The binder covers a helical face of a heavy metal transport/detoxification protein from Myxococcota, along with a neighbouring strand and loops. This surface mixes small and nonpolar side chains with several arginines.

Target sequence: MCTTNERREITLDVQGMTCAICAQRVSGALRAVDGVLEVQVQVREGRATVSHSGASTDALIHALERVGYTAAQAA

Starting binder, a 90-residue minibinder: SPEAAARKYADIVEDQVRNLESNVRQVPPEHQPISRAVSRKLVREQRREVRIARKRGLSEEEIMERMDRAHDEAMREHDERVAAVDAANQ

Folding the sequences together gives this model.
């Protein structure tokens, strides 16, 4: 990683995340994407907050789609 | 490399351990004991899969597939036990 020391944050709306096991799967899939530093999941809100340095939004969405969750960047 | 892949997934599993109680607390109280039990069992299975990956030199794709199977089984067990609790409470 040759980017700056700055961290970026993106919040994703995640459909179908209704349980703690779902949250583990979502978190793990996002964490596996290059550049992801930390993931926090808000199960009740259906959201995941991703701290990253250089991670692609498209890669994050595709990682969730691979494991069966539809996601979009939150407004 | 197989060593880097195993380390990556070991780190992912340990992040899930750190977040286990936070995730459990966000579900309905009547489901929390099931969620905790299944989550802990899943962690034990995932830790075992990391050990296997290191010993056998598995590729990242193979590790991912094994983790997917572990998650699928955990989800199935969770859903079955929740359904049983919900039925008993009617």
């Amino acid at each position: 990683m040759c980017t700056t020391n700055e961290r970026r944050e993106i919040t994703l709306d995640v459909q179908g995340m209704t349980c703690a096991i779902c949250a583990q799967r979502v978190s793990g899939a996002l964490r596996a994407v290059d550049g992801v530093l930390e993931v926090q999941v808000q199960v009740r809100e259906g959201r995941a907050t991703v701290s990253h340095s250089g991670a692609s939004t498209d890669a994050l969405i595709h990682a969730l789609e691979r494991v069966g969750y539809t996601a979009a960047q939150a407004a | 490399s197989p060593e880097a892949a195993a380390r990556k997934y070991a780190d992912i599993v340990e992040d899930q351990v750190r977040n286990l109680e936070s995730n459990v607390r966000q579900v309905p109280p009547e489901h929390q004991p099931i969620s905790r039990a299944v989550s802990r069992k899943l962690v034990r299975e995932q830790r075992r899969e990391v050990r296997i990956a290191r010993k056998r030199g598995l590729s990242e794709e193979e590790i991912m597939e094994r983790m997917d199977r572990a998650h699928d089984e955990a989800m199935r067990e969770h859903d079955e036990r929740v359904a049983a609790v919900d039925a008993a409470n009617q």

All structures and binding effects here are model predictions, not experimental findings. Each step makes replacements in the binder and compares the variant with the running best, initially the starting design.

## Step 1: Position 20

Problem: Binder Leu20, in helix 1, has no steady target contact. With p.Leu20Phe, does the binder hold on any differently?

Solution: Not really; predicted binding is about the same. The ring packs against target Ala20 and Gln24, but that brings no clear gain, and the starting design stays.

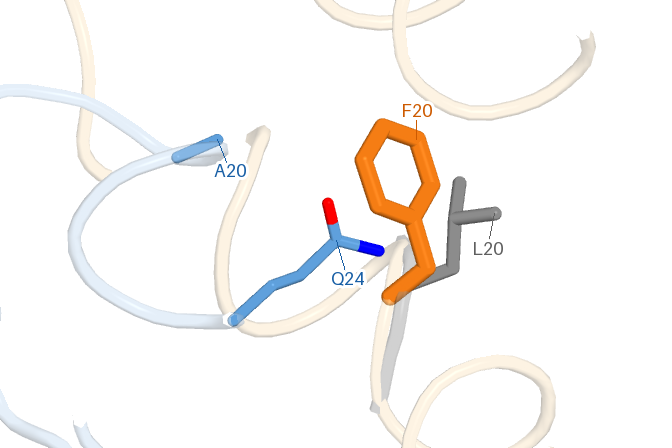
p.Leu20Phe, with the old side chain gray, the new one orange, and target Ala20 and Gln24 blue. These views use one predicted model apiece and draw its polar contacts as dashes; the text goes by what most predictions agree on, which may be fewer bonds.

## Step 2: Position 12

Problem: Binder Ile12, in helix 1, rests on target Gly28, Arg31 and Ala32. Is p.Ile12Leu tighter, looser or the same?

Solution: Looser, the model predicts. Leucine keeps the other two contacts but misses target Gly28, suggesting that branching near the backbone fits this shallow patch better.

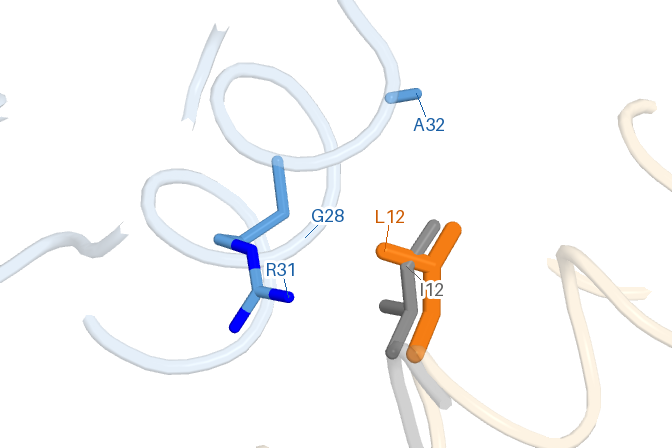
p.Ile12Leu beside target Gly28, Arg31 and Ala32.

## Step 3: Positions 64 and 71

Problem: In binder helix 3, Met64 touches target Arg66, and His71 touches target Gln24 and Arg25. Would p.Met64Arg/p.His71Asp improve on the running best?

Solution: No, it is a lateral change in predicted binding. Binder Arg64 puts like charge beside target Arg66, while binder Asp71 touches only target Arg25. Both positions seem tolerant, though opposing effects could cancel.

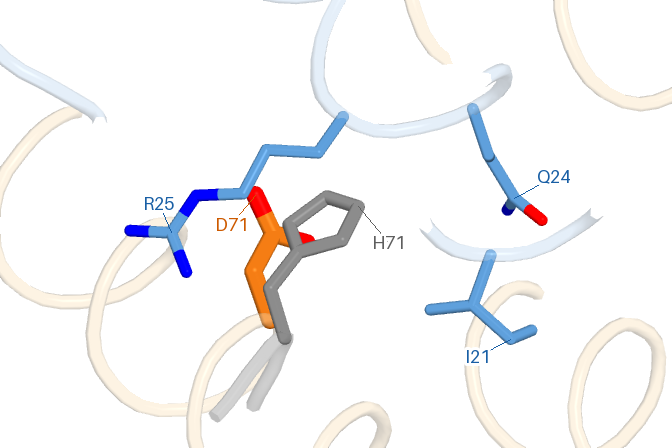
p.His71Asp beside target Ile21, Gln24 and Arg25.

## Step 4: Position 78

Problem: Binder His78, in helix 3, lies against target Cys19 and Ile21. Which way does p.His78Ile move binding?

Solution: No clear shift is predicted. Isoleucine touches only target Ile21, which binder Leu42 and Ala74 now also reach, perhaps compensating.

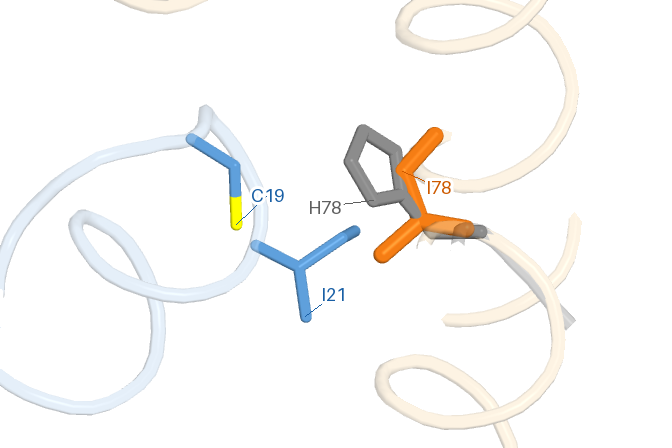
p.His78Ile beside target Cys19 and Ile21.

## Step 5: Positions 68 and 71

Problem: Binder Asp68 forms salt bridges with target Arg25 and Arg66; binder His71 touches target Gln24 and Arg25. Does p.Asp68Asn/p.His71Asn change the hold?

Solution: Not really, as modelled. Both asparagines still contact target Arg25. A new salt bridge from binder Lys8 to target Asp34 may offset those lost.

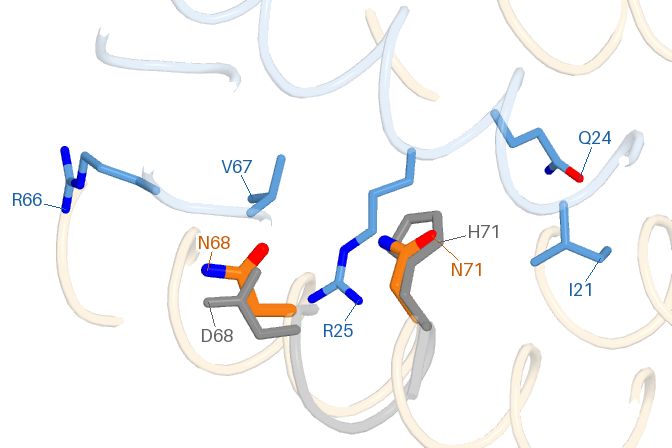
p.Asp68Asn/p.His71Asn near target Gln24, Arg25 and Arg66.

## Step 6: Positions 20 and 75

Problem: Binder Leu20 lacks a steady partner, while binder Met75, in helix 3, covers target Cys19, Ile21 and Cys22. What is the verdict on p.Leu20Phe/p.Met75Glu?

Solution: Predicted binding is tighter, and this becomes the running best. Binder Phe20 meets target Ala20, Ile21 and Gln24; binder Glu75 forms a salt bridge with target Arg25, and binder Lys8 with target Asp34. Since phenylalanine alone changes little, the gain probably comes from the glutamate or the combination.

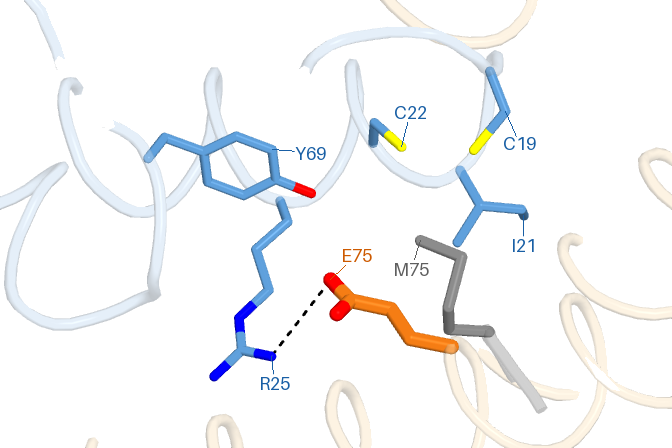
p.Met75Glu near target Cys19, Ile21, Cys22 and Arg25.

## Step 7: Positions 15 and 24

Problem: Binder Asp15, in helix 1, makes a salt bridge with target Arg31; binder Val24 touches target Ala20. Would p.Asp15Glu/p.Val24His be an improvement?

Solution: No, a predicted setback. Both contacts survive, but the longer acid approaches target Glu38. Repulsion there may contribute, though the histidine could also be responsible.

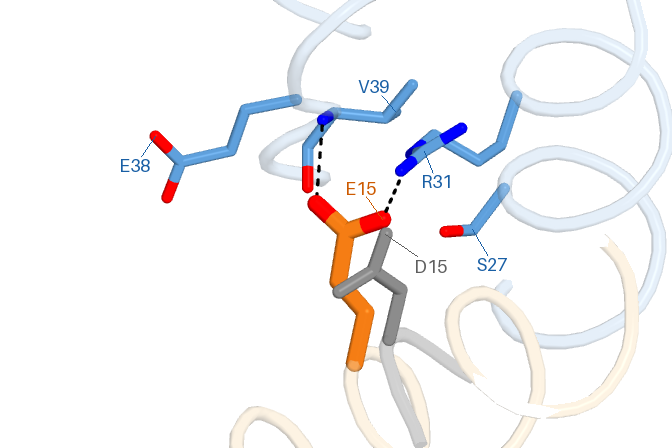
p.Asp15Glu near target Arg31, Glu38 and Val39.

## Step 8: Position 72

Problem: Binder Asp72, in helix 3, pairs with the charge of target Arg25. In which direction does p.Asp72Tyr take binding?

Solution: Downward: predicted binding deteriorates. The bulky ring only grazes the arginine, so losing a close polar partner is the likely cost.

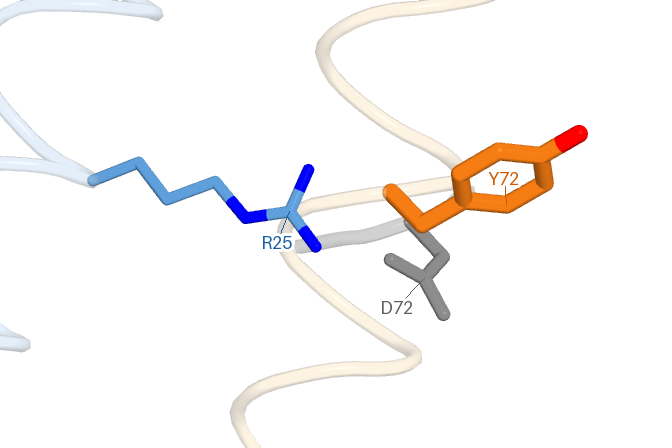
p.Asp72Tyr beside target Arg25.

## Step 9: Positions 8 and 78

Problem: Binder Lys8, in helix 1, hydrogen-bonds to the backbone of target Ala32 and pairs with target Asp34. Binder His78 touches target Cys19 and Ile21. Does p.Lys8Val/p.His78Met alter the grip?

Solution: Yes, the modelled grip is far weaker. Valine makes no steady contact, and methionine keeps only target Ile21. Position 78 tolerates a similar loss in step 4, making removal of the long, charged lysine the likelier cause.

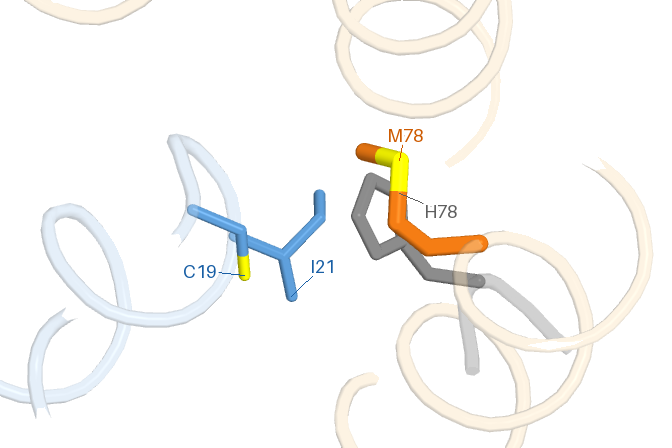
p.His78Met beside target Cys19 and Ile21.

## Step 10: Positions 15 and 78

Problem: Binder Asp15 pairs with target Arg31, and binder His78 sits on target Cys19 and Ile21. Is p.Asp15Thr/p.His78Ile tighter, looser or unchanged?

Solution: Much looser, by prediction. Isoleucine keeps both contacts, while threonine touches the arginine without a salt bridge. As isoleucine alone is neutral in the starting design, suspicion falls on the missing charge.

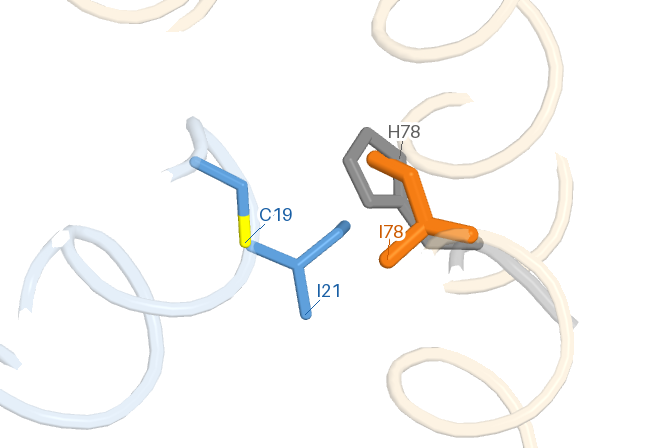
p.His78Ile beside target Cys19 and Ile21.

## Step 11: Position 16

Problem: Binder Gln16, in helix 1, lies on target Gln24 and Gly28, hydrogen-bonding to the former's backbone. Would p.Gln16Glu improve on the running best?

Solution: Yes, a predicted improvement, and it is carried forward. Glutamate keeps the packing without that bond, and binder Glu75 gains a hydrogen bond to target Tyr69. The contacts leave the gain partly unexplained; negative charge may suit this arginine-bearing helix.

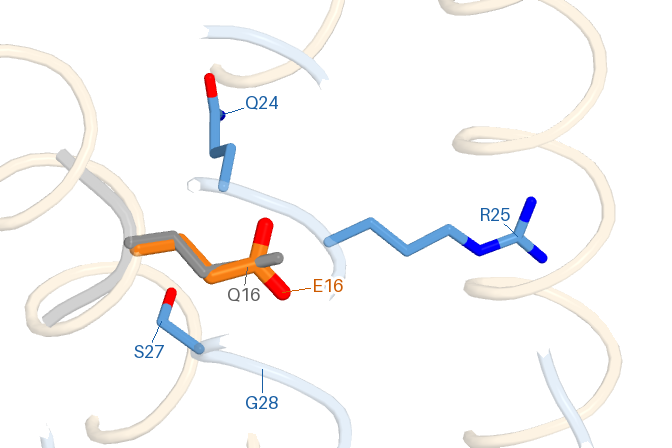
p.Gln16Glu near target Gln24, Arg25, Ser27 and Gly28.

## Step 12: Positions 19 and 78

Problem: Binder Asn19, in helix 1, touches target Ser27 and bonds to the backbone of target Val39 and Val41. Binder His78 touches target Cys19 and Ile21. Where does p.Asn19Val/p.His78Tyr send binding?

Solution: Upward: predicted binding improves, giving a new running best. Valine nestles against target Ala23, Ser27 and Val41, tyrosine keeps the histidine's contacts, and binder Glu16 hydrogen-bonds to target Gln24. Better nonpolar packing is plausible, but neither replacement can be credited alone.

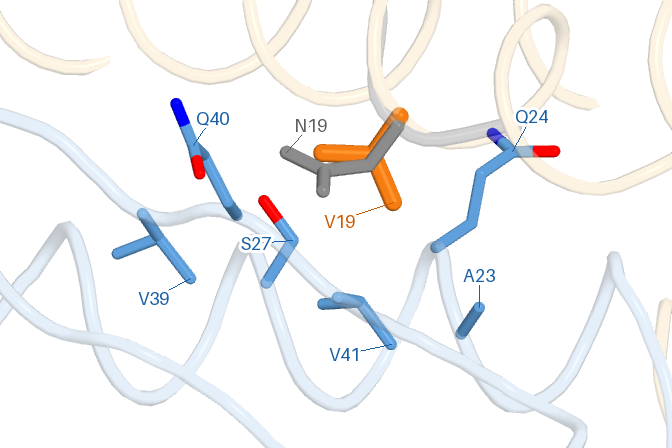
p.Asn19Val near target Ala23, Ser27, Val39 and Val41.

## Step 13: Position 72

Problem: Binder Asp72 has its salt bridge to target Arg25. Does the binder hold differently with p.Asp72Asn?

Solution: Not really; the prediction is about level. Asparagine hydrogen-bonds to the arginine, suggesting that a compact polar group suffices here even without charge.

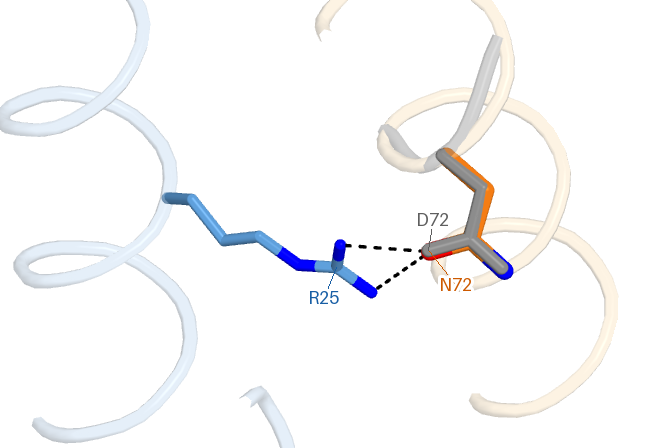
p.Asp72Asn beside target Arg25.

## Step 14: Positions 8 and 19

Problem: Binder Lys8 engages target Ala32 and Asp34, and binder Val19 sits among target Ala23, Ser27 and Val41. What is the verdict on p.Lys8Met/p.Val19Tyr?

Solution: Far looser in the model. Methionine merely brushes target Ala32, and tyrosine trades the valine's contacts for target Gln40. Lost charge, excess bulk or both could be responsible.

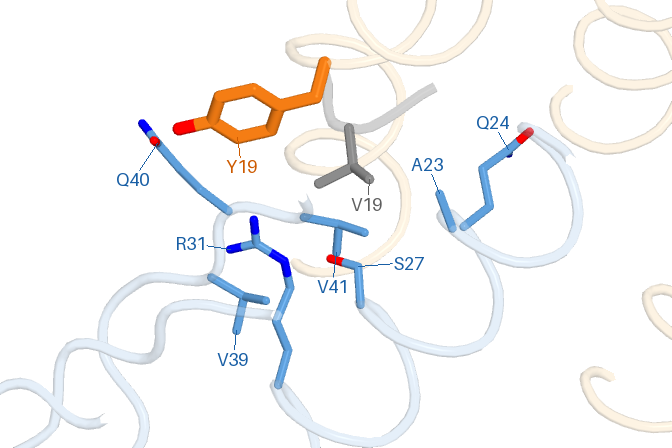
p.Val19Tyr near target Ala23, Ser27, Gln40 and Val41.

## Step 15: Position 19

Problem: Binder Val19 packs between the target's helix and strand, against Ala23, Ser27 and Val41. Would p.Val19Gln be an improvement?

Solution: No, a large predicted setback. Glutamine bonds to the backbone of target Val39 and Val41 but gives up the packing, and binder Glu16 and Phe20 also lose contacts. A compact fit appears to matter more than these hydrogen bonds.

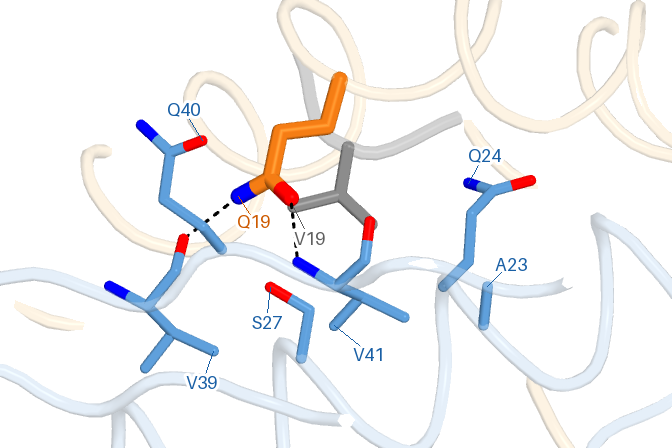
p.Val19Gln near target Ala23, Ser27, Val39 and Val41.

## Step 16: Position 22

Problem: Binder Ser22, in helix 1, scarcely reaches target Val41. Which way does p.Ser22Glu shift binding?

Solution: Neither way, as computed. Glutamate finds no steady partner, consistent with a position at the interface's edge.

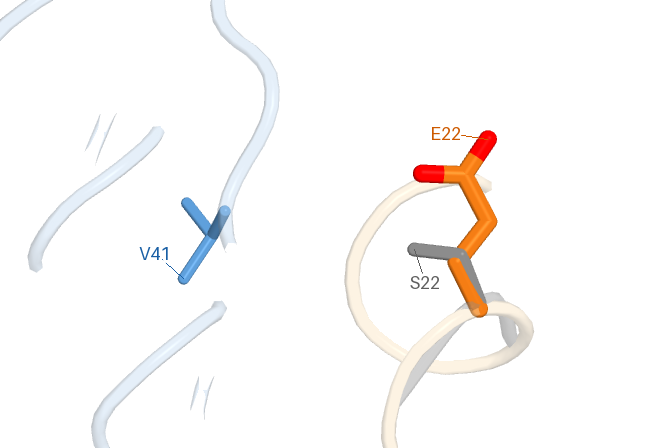
p.Ser22Glu near target Val41.

## Step 17: Positions 23 and 46

Problem: Binder Asn23, in helix 1, touches target Ala23 and bonds to the backbone of target Val41 and Val43. Binder Gln46, in helix 2, grazes target Gln24. Does p.Asn23Lys/p.Gln46Leu change the hold?

Solution: Yes, predicted binding is far weaker, and the model cannot place the binder reliably. New contacts are therefore unknown. Lysine may disrupt the asparagine's close backbone bonding, but the leucine cannot be ruled out.

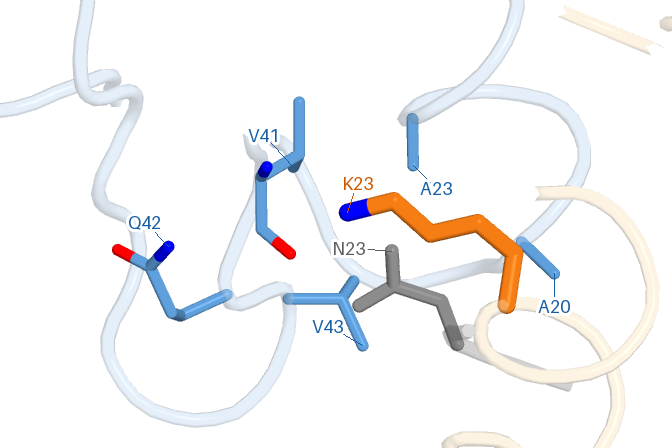
p.Asn23Lys, laid onto the earlier design's pose, near target Ala23, Val41 and Val43.

## Step 18: Position 64

Problem: Binder Met64 leans on target Arg66. Is p.Met64His tighter, looser or the same?

Solution: About the same, the model says. Histidine exchanges packing for a hydrogen bond to that arginine, again suggesting a tolerant position.

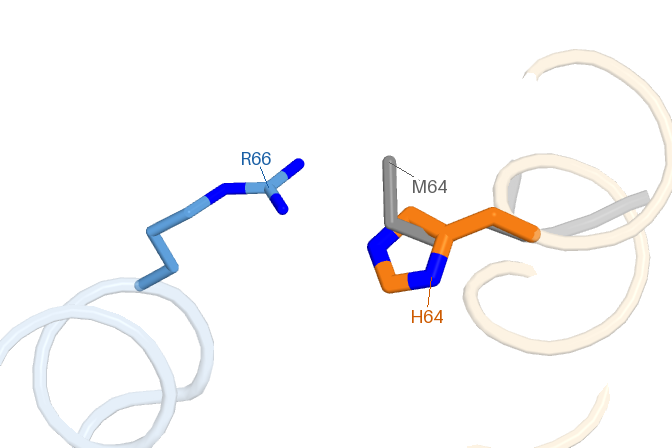
p.Met64His beside target Arg66.

## Step 19: Positions 12 and 60

Problem: Binder Ile12 covers target Gly28, Arg31 and Ala32; binder Glu60, in helix 3, just reaches target Ala32. Would p.Ile12Val/p.Glu60Met improve on the running best?

Solution: No, a lateral change is predicted. Methionine makes no steady contact. Valine, branched near the backbone like isoleucine, keeps all three, supporting the shape argument from step 2.

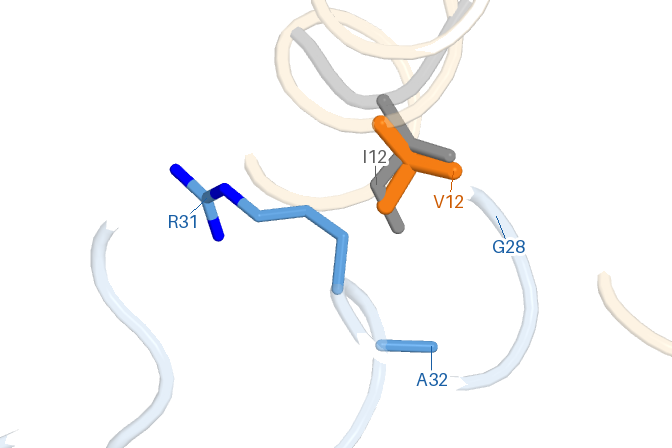
p.Ile12Val beside target Gly28, Arg31 and Ala32.

## What the predictions favor

The best design overall comes from step 12 and carries p.Gln16Glu/p.Asn19Val/p.Leu20Phe/p.Met75Glu/p.His78Tyr. It has a confidently modelled interface and is predicted to bind far better than the start.

Final binder: SPEAAARKYADIVEDEVRVFESNVRQVPPEHQPISRAVSRKLVREQRREVRIARKRGLSEEEIMERMDRAHDEAEREYDERVAAVDAANQ

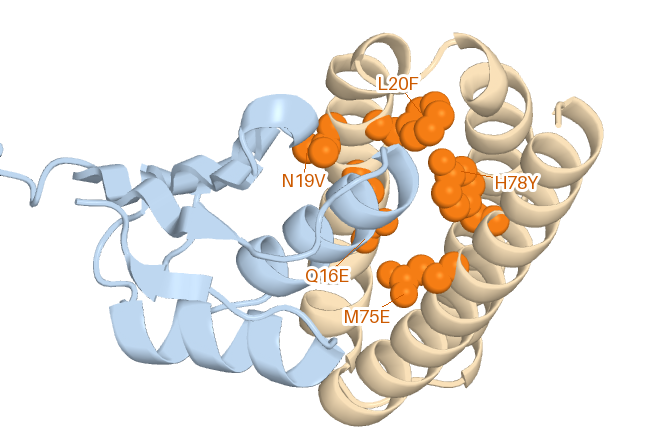
The final complex, target pale blue and binder pale orange, with side chains that differ from the start as orange spheres.

Along binder helix 1, the predictions favor isoleucine or valine at 12 over target Gly28, glutamate at 16, and compact valine at 19 against target Ala23, Ser27 and Val41. Paired replacements also argue, less directly, for keeping binder Lys8 by target Ala32 and Asp34, binder Asp15 by target Arg31, and binder Asn23 on the target's backbone.

On binder helix 3, they favor acidic or small polar groups around target Arg25: glutamate at 75, accompanied by phenylalanine at 20 in helix 1, and aspartate or asparagine at 72. Binder position 78 accepts a ring or isoleucine over target Ile21, while 22, 64 and 71 appear forgiving.

The predictions advise against binder leucine at 12, longer side chains at 19, tyrosine at 72, and removing the charges at 8 and 15.